Target, an HMA domain-containing protein: MAQKDKVSLYSLPQPEYVISPSLVTIMVLKVDLQCCRCYMKVKKVVSEFPQIRDQIYHEKANTVTITVVCCNPEKLRDKLWCKGGGSIKSIEIKLPPAKRASPPREPTGK

Starting minibinder: SEEDYIKLAREIAKEIRKYREKVEEIMENNEEDDKAEKKIIKAYDEFAEKIREKFKKYSGEEDVERLIYLMIMFIIILQN

Structure prediction before any mutation:
Amino acid sequence: MAQKDKVSLYSLPQPEYVISPSLVTIMVLKVDLQCCRCYMKVKKVVSEFPQIRDQIYHEKANTVTITVVCCNPEKLRDKLWCKGGGSIKSIEIKLPPAKRASPPREPTGK
Amino acid sequence: SEEDYIKLAREIAKEIRKYREKVEEIMENNEEDDKAEKKIIKAYDEFAEKIREKFKKYSGEEDVERLIYLMIMFIIILQN
Repeated sequence: MAQKDKVSLYSLPQPEYVISPSLVTIMVLKVDLQCCRCYMKVKKVVSEFPQIRDQIYHEKANTVTITVVCCNPEKLRDKLWCKGGGSIKSIEIKLPPAKRASPPREPTGK
Repeated sequence: SEEDYIKLAREIAKEIRKYREKVEEIMENNEEDDKAEKKIIKAYDEFAEKIREKFKKYSGEEDVERLIYLMIMFIIILQN
């Protein structure tokens, strides 16, 4: 175990998915909520997961905020992505900031 | 009043500690992730309901749900 200093210099973004001791995770989904098909699709997909305990739709912001209680939020995010069938544009897991050098994402997207 | 908000904050902190201790207990006692997850979901629902009841005494229904969301964000931050 000669890698002790690597942790302090190692700033990989994987800590964004670190499961908290409470196992409560907030995820923000970007969805075109002005599109009726996309809205209905995301409602259906979210309803299929018992780990999702709350959902708040911000129609003007085109986001859905979900409260997730589970042991592996990264795996659940991946399942949400797959089941969304393209209706979910992105899924961001909200975690406290960690000491890492993550570059900020361009807000304009593509 | 100020005294009421301080009392509420203490009650919420107590409920947060109880929930976190319950989660730790469940994780230590269960071998299967699926069984532990179901128990944690039940514990979360009970915790969330107690929080809703406490906030309902101090604000309207719509304010309660927003405050619960903000408190869950604080739980995530404090877990860091």

All structures and outcomes described here were predicted by computation, and none was measured experimentally.

The first variant carried I77L, in helix 3 of the binder, where the isoleucine had rested against target P96. It was predicted to bind on par with the starting design, which remained the incumbent (the best design so far). The pose shifted, and L77 lay against the neighboring target P97. Exchanging one nonpolar contact with proline for another probably made little difference.

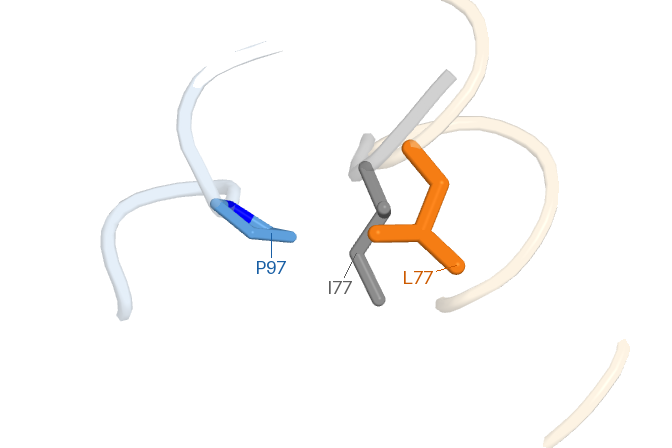
Binder mutation I77L near target P97, with the old binder overlaid on the new pose, the old side chain in gray, the new one in orange and the target residue in blue. The close-ups each come from a single predicted structure, whose polar contacts are dashed; the description keeps to bonds found in a majority of the models.

The next variant combined Y19F in helix 1 with E61S in a loop. Binder Y19 had hydrogen-bonded to the backbone of target S22 and contacted S22 and V24, whereas E61 had no stable target contact. With both mutations introduced, the predicted verdict for binding was impairment. F19 kept only the V24 contact, and in the altered pose binder E37 and I40 gained contacts with target C71 and V69, respectively. Loss of the tyrosine hydroxyl was a plausible cause, although E61S was not tested separately. Neither mutation was kept.

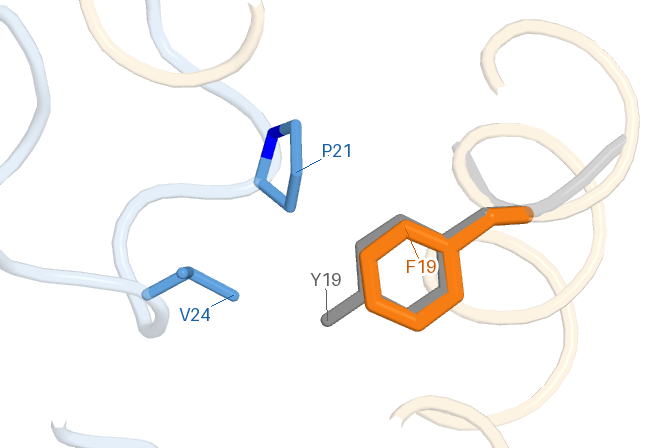
Binder mutation Y19F with target P21 and V24, the old binder overlaid on the new pose.

I68T altered a helix 3 residue that had no persistent contact with the target. The predicted change in binding was an increase, and this variant became the incumbent. T68 likewise made no persistent contact. Threonine is smaller and more polar than isoleucine, but the contacts did not explain the gain.

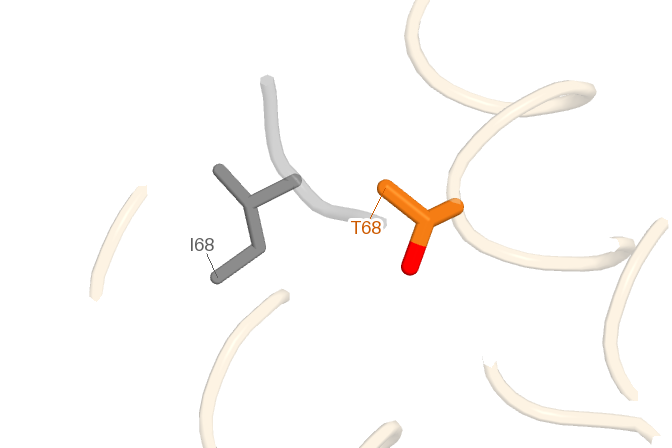
Binder mutation I68T, the old binder overlaid on the new pose, with no target residue near enough to draw.

On the I68T background, R20Q in helix 1 was paired with L78F in helix 3. Binder R20 had grazed target P21 and S22, and L78 had no stable partner on the target. Modelled binding was about level with the incumbent, so the pair was set aside. Although the pose moved, Q20 only brushed P21 and F78 remained unengaged, suggesting that both positions were peripheral.

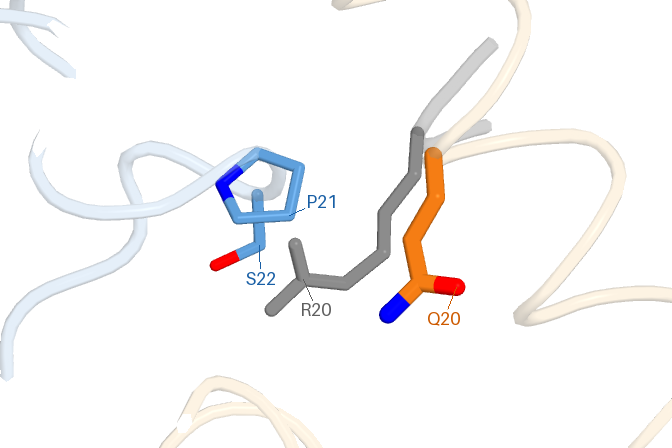
Binder mutation R20Q with target P21 and S22.

R20Y was then combined with E37Y in helix 2. In contrast to the lightly engaged R20, binder E37 had hydrogen-bonded to target Q51 and the backbone of C71 while lying against Q51 and C70. When the two tyrosines were introduced, the predicted result was a large impairment of binding, and the incumbent stood. Y20 contacted target S22, while Y37 touched C71 and made neither of the glutamate's hydrogen bonds. In the rearranged pose, binder I41 lost target Q51, binder Y44 and R52 formed a hydrogen bond and a salt bridge with target D54, and binder E65 reached target I56. These gains apparently could not offset the disruption around Q51, although this variant alone could not separate the two mutations.

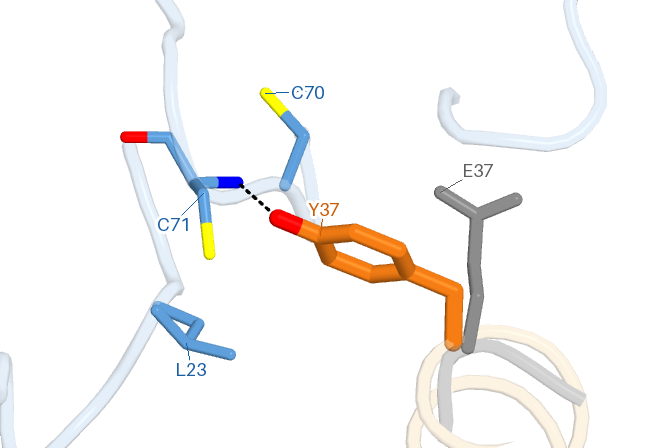
Binder mutation E37Y with target L23, C70 and C71, the old binder overlaid on the new pose.

M73V shortened a helix 3 side chain that lacked a stable target contact. The computed change in binding was essentially none, and methionine was retained. The pose shifted, but V73 also found no lasting partner, consistent with a position that contributed little directly to the interface.

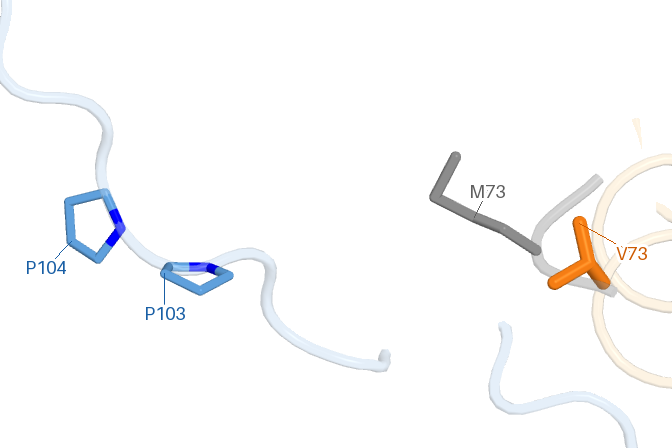
Binder mutation M73V with target P103 and P104.

The following variant joined R20M to Q79Y, near the end of helix 3. Binder R20 had only skimmed target P21 and S22, and Q79 had made glancing contact with target I19 through S22. The variant was expected to bind about as tightly as the incumbent and was not adopted. M20 settled against P21 and S22, whereas Y79 held no stable contact. Either the two effects offset each other or both were too small to matter.

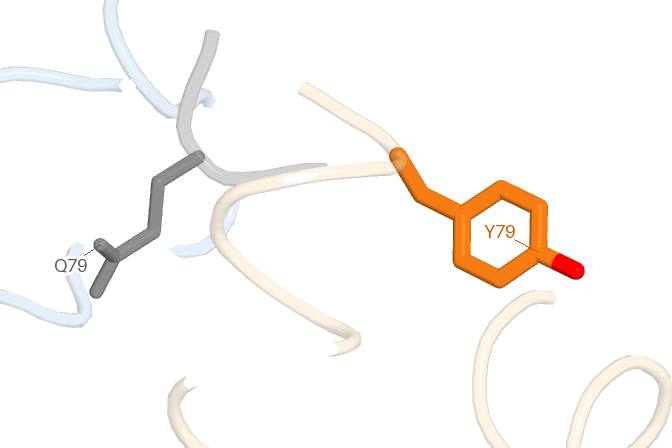
Binder mutation Q79Y, the old binder overlaid on the new pose, with no target residue near enough to draw.

E65Y and I76K were made together in helix 3. In the incumbent, E65 had no persistent target contact, and I76 lay against target P96. With this pair in place, the computed verdict was impaired binding, and both were discarded. The pose changed, and neither Y65 nor K76 engaged the target steadily. Replacing a hydrophobic contact residue with a charged lysine was the likelier cause, but a contribution from E65Y could not be excluded.

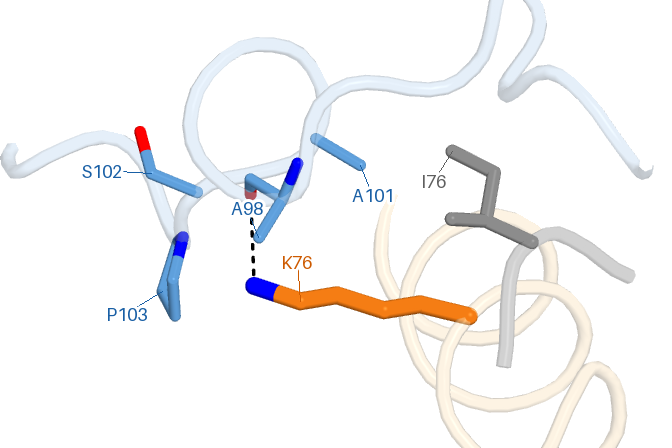
Binder mutation I76K with target A98, A101, S102 and P103, the old binder overlaid on the new pose.

N80Y changed the binder's C-terminal loop residue, which had also contacted target P96. No appreciable change in binding was predicted, and the incumbent was kept. In the shifted pose, Y80 merely grazed target K99. The terminal contact with P96 therefore appeared dispensable, and the aromatic ring found no substantial replacement.

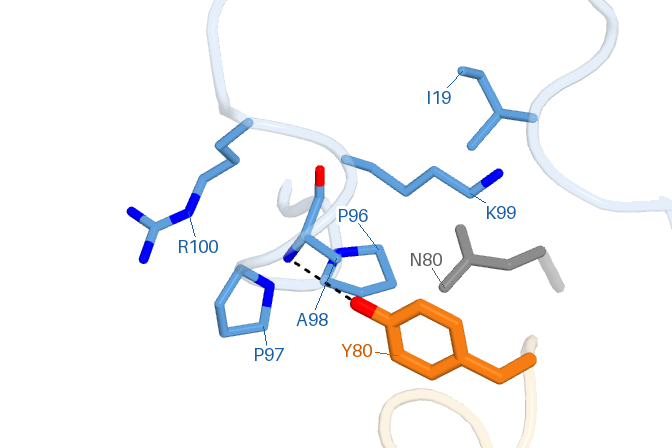
Binder mutation N80Y with target I19 and P96 through R100.

Y19E placed a carboxylate at the helix 1 position where tyrosine had contacted target S22 and V24 and hydrogen-bonded to the S22 backbone. This variant was predicted to bind more loosely than the incumbent and was dropped. E19 lost those interactions and lay against target L23, while the change in pose brought binder T68 against target D54. Glutamate lacks a ring and, when charged, cannot donate a side-chain hydrogen bond, which probably made it a poor match for this uncharged stretch of the target.

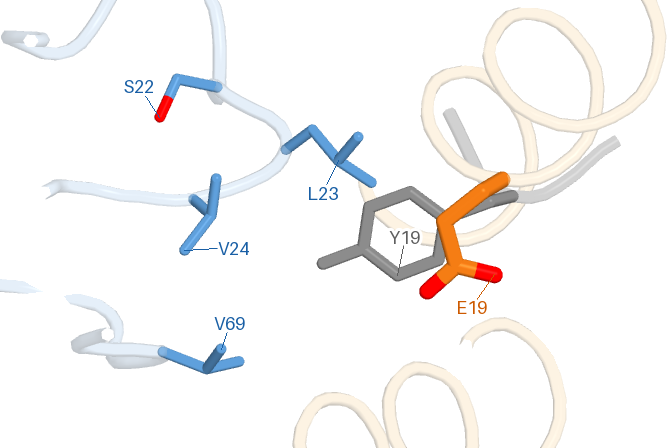
Binder mutation Y19E with target S22, L23, V24 and V69.

Y19H replaced the same tyrosine, the partner of target S22 and V24, with a smaller, polar ring. Once histidine was introduced, the modelled outcome for binding was impairment, so Y19 stayed. The pose moved, and H19 made only marginal contact with S22. Together with the phenylalanine and glutamate variants, this suggested that the site favored both the ring surface of tyrosine and the reach of its hydroxyl.

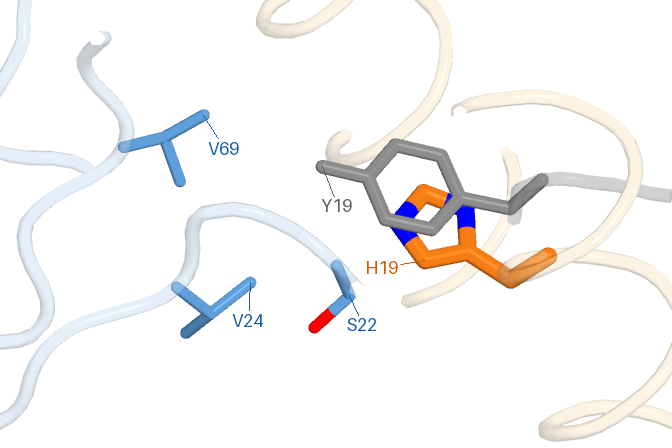
Binder mutation Y19H with target S22, V24 and V69.

R20P substituted the helix 1 arginine that had lightly touched target P21 and S22. The predicted change in binding was a decrease, and the mutation was rejected. Binder P20 still brushed target P21, much as Q20 had, so the contacts did not account for the result. Because glutamine and methionine had been tolerated here in paired variants, the likely cause lay in the backbone: proline lacks the amide hydrogen needed for helical hydrogen bonding and may have destabilized the helix beside Y19.

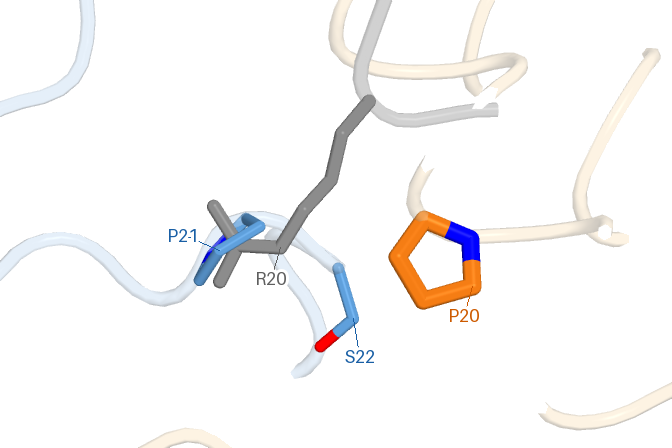
Binder mutation R20P with target P21 and S22.

E37Y was next examined alone, replacing the glutamate that had contacted target C70 and hydrogen-bonded to Q51 and the C71 backbone. The variant was predicted to bind far more loosely than the incumbent and was not kept. Its placement on the target was too uncertain for contacts to be assigned. E37Y was thus sufficient for a large predicted loss without R20Y, probably because a bulky ring could not reproduce the hydrogen bonds accepted by the carboxylate.

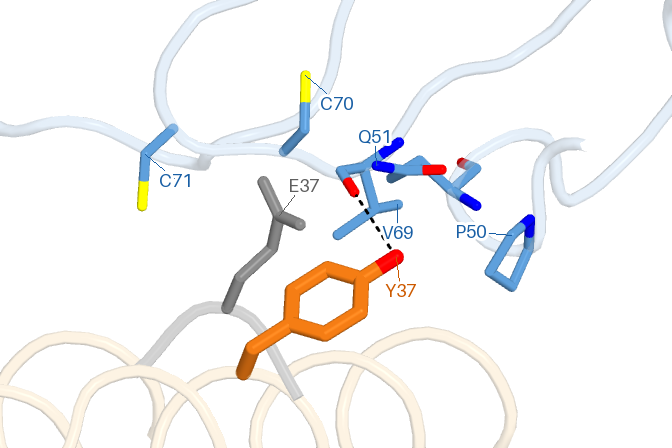
Binder mutation E37Y with target P50, Q51, V69, C70 and C71.

D33E and S59F were combined in helix 2. Binder D33 had just reached target C71, and S59 had no stable target contact. With both introduced, the predicted verdict for binding was improvement, and this variant, which retained I68T, became the incumbent. E33 rested against C71, while F59 made no persistent contact. In the new pose, binder Y44 hydrogen-bonded to target D54, binder R52 formed a salt bridge with D54, and binder E65 contacted target I56. Binder Y19 lost both its hydrogen bond and its packing with target S22. The extra methylene of glutamate may have helped it reach C71, but neither mutation was isolated. The same D54 and I56 contacts had appeared with R20Y and E37Y, so their benefit may have depended on binder E37 still holding target Q51.

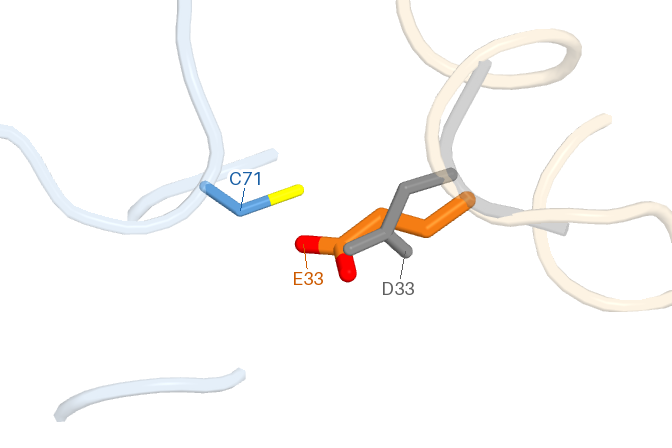
Binder mutation D33E with target C71, the old binder overlaid on the new pose.

On this new background, Y44F removed the hydroxyl from a helix 2 tyrosine that had lain against target V24, R53 and V69 and hydrogen-bonded to D54. The computed change in binding was a decrease, and tyrosine was retained. F44 preserved the ring contacts but lost the hydrogen bond. As the pose shifted, binder R52 and T68 parted from target D54, and binder E65 from target I56. Binder Y19 regained its interactions with target S22, and binder E37 gained contact with target C71. The hydroxyl therefore seemed to help hold the binder in the orientation that engaged D54 and I56.

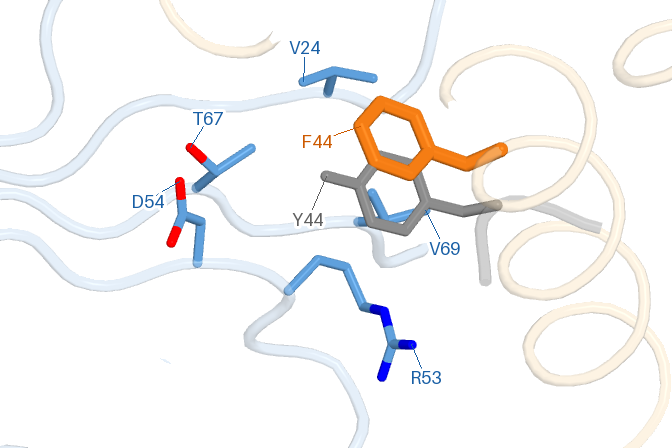
Binder mutation Y44F with target V24, R53, D54, T67 and V69.

D45N exchanged the helix 2 aspartate that had formed a salt bridge with target R53 for a neutral amide of similar size. Modelled binding was far looser than that of the incumbent, which was kept. N45 still hydrogen-bonded to R53, but the charge pairing was gone. In helix 3, binder E65, Y69 and I72 also lost contact with target I56, H58 and T65, respectively. Because the side chain's shape was nearly unchanged, the negative charge was probably what mattered.

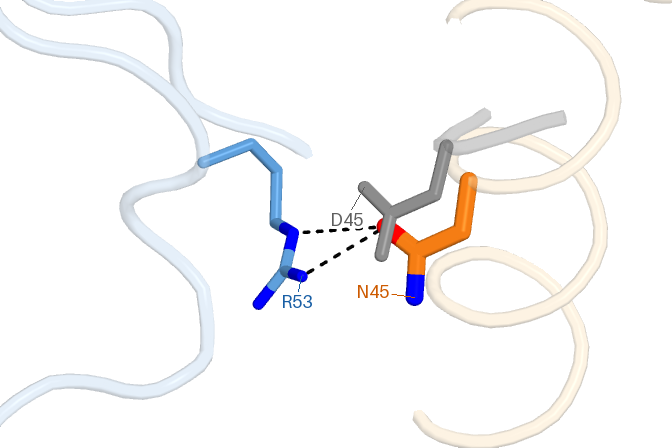
Binder mutation D45N with target R53.

The best design overall carried D33E, S59F and I68T. It was predicted to bind far better than the starting design, and its interface was modelled with confidence.

Final sequence: SEEDYIKLAREIAKEIRKYREKVEEIMENNEEEDKAEKKIIKAYDEFAEKIREKFKKYFGEEDVERLTYLMIMFIIILQN

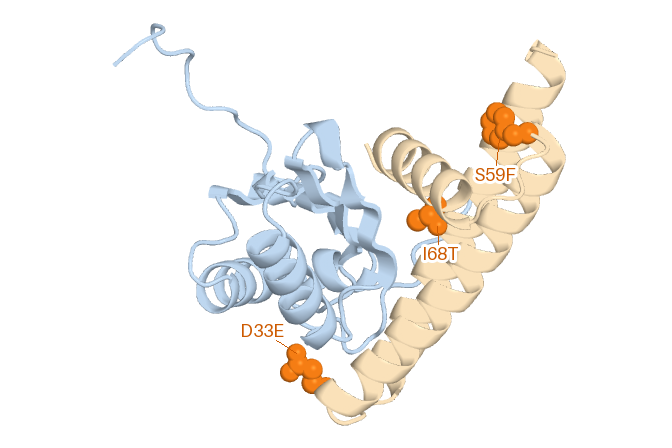
The whole final complex, with the target in pale blue, the binder in pale orange and the side chains that differ from the start as orange spheres.

Overall, the predictions favored a binder whose helix 2 matched the polar side chains of target Q51, R53 and D54. Binder position 37 favored glutamate for hydrogen bonding to Q51, and position 45 a negative charge opposite R53. Position 44 favored tyrosine, with its ring against target V24, R53 and V69 and its hydroxyl joining binder R52 at D54. Binder I41 added packing against Q51 and R53, and E33 reached target C71, although its contribution was not separated from that of F59.

In helix 3 of the final model, binder E65, T68, Y69 and I72 gathered around target I56. The hydrophobic I72, I75 and I76 covered target V24 and I26, and binder Q79 hydrogen-bonded to the V24 backbone. Most of these positions were not varied alone, but threonine was preferred to isoleucine at 68. Tyrosine was preferred at binder position 19 in the earlier pose and was not retested afterward.

The predictions most strongly disfavored tyrosine in place of binder E37 and loss of the charge on D45. They also argued against removing the Y44 hydroxyl, placing proline at position 20 and, less certainly, placing lysine at 76. The substitutions tried at binder positions 73 and 77 through 80 left predicted binding about the same.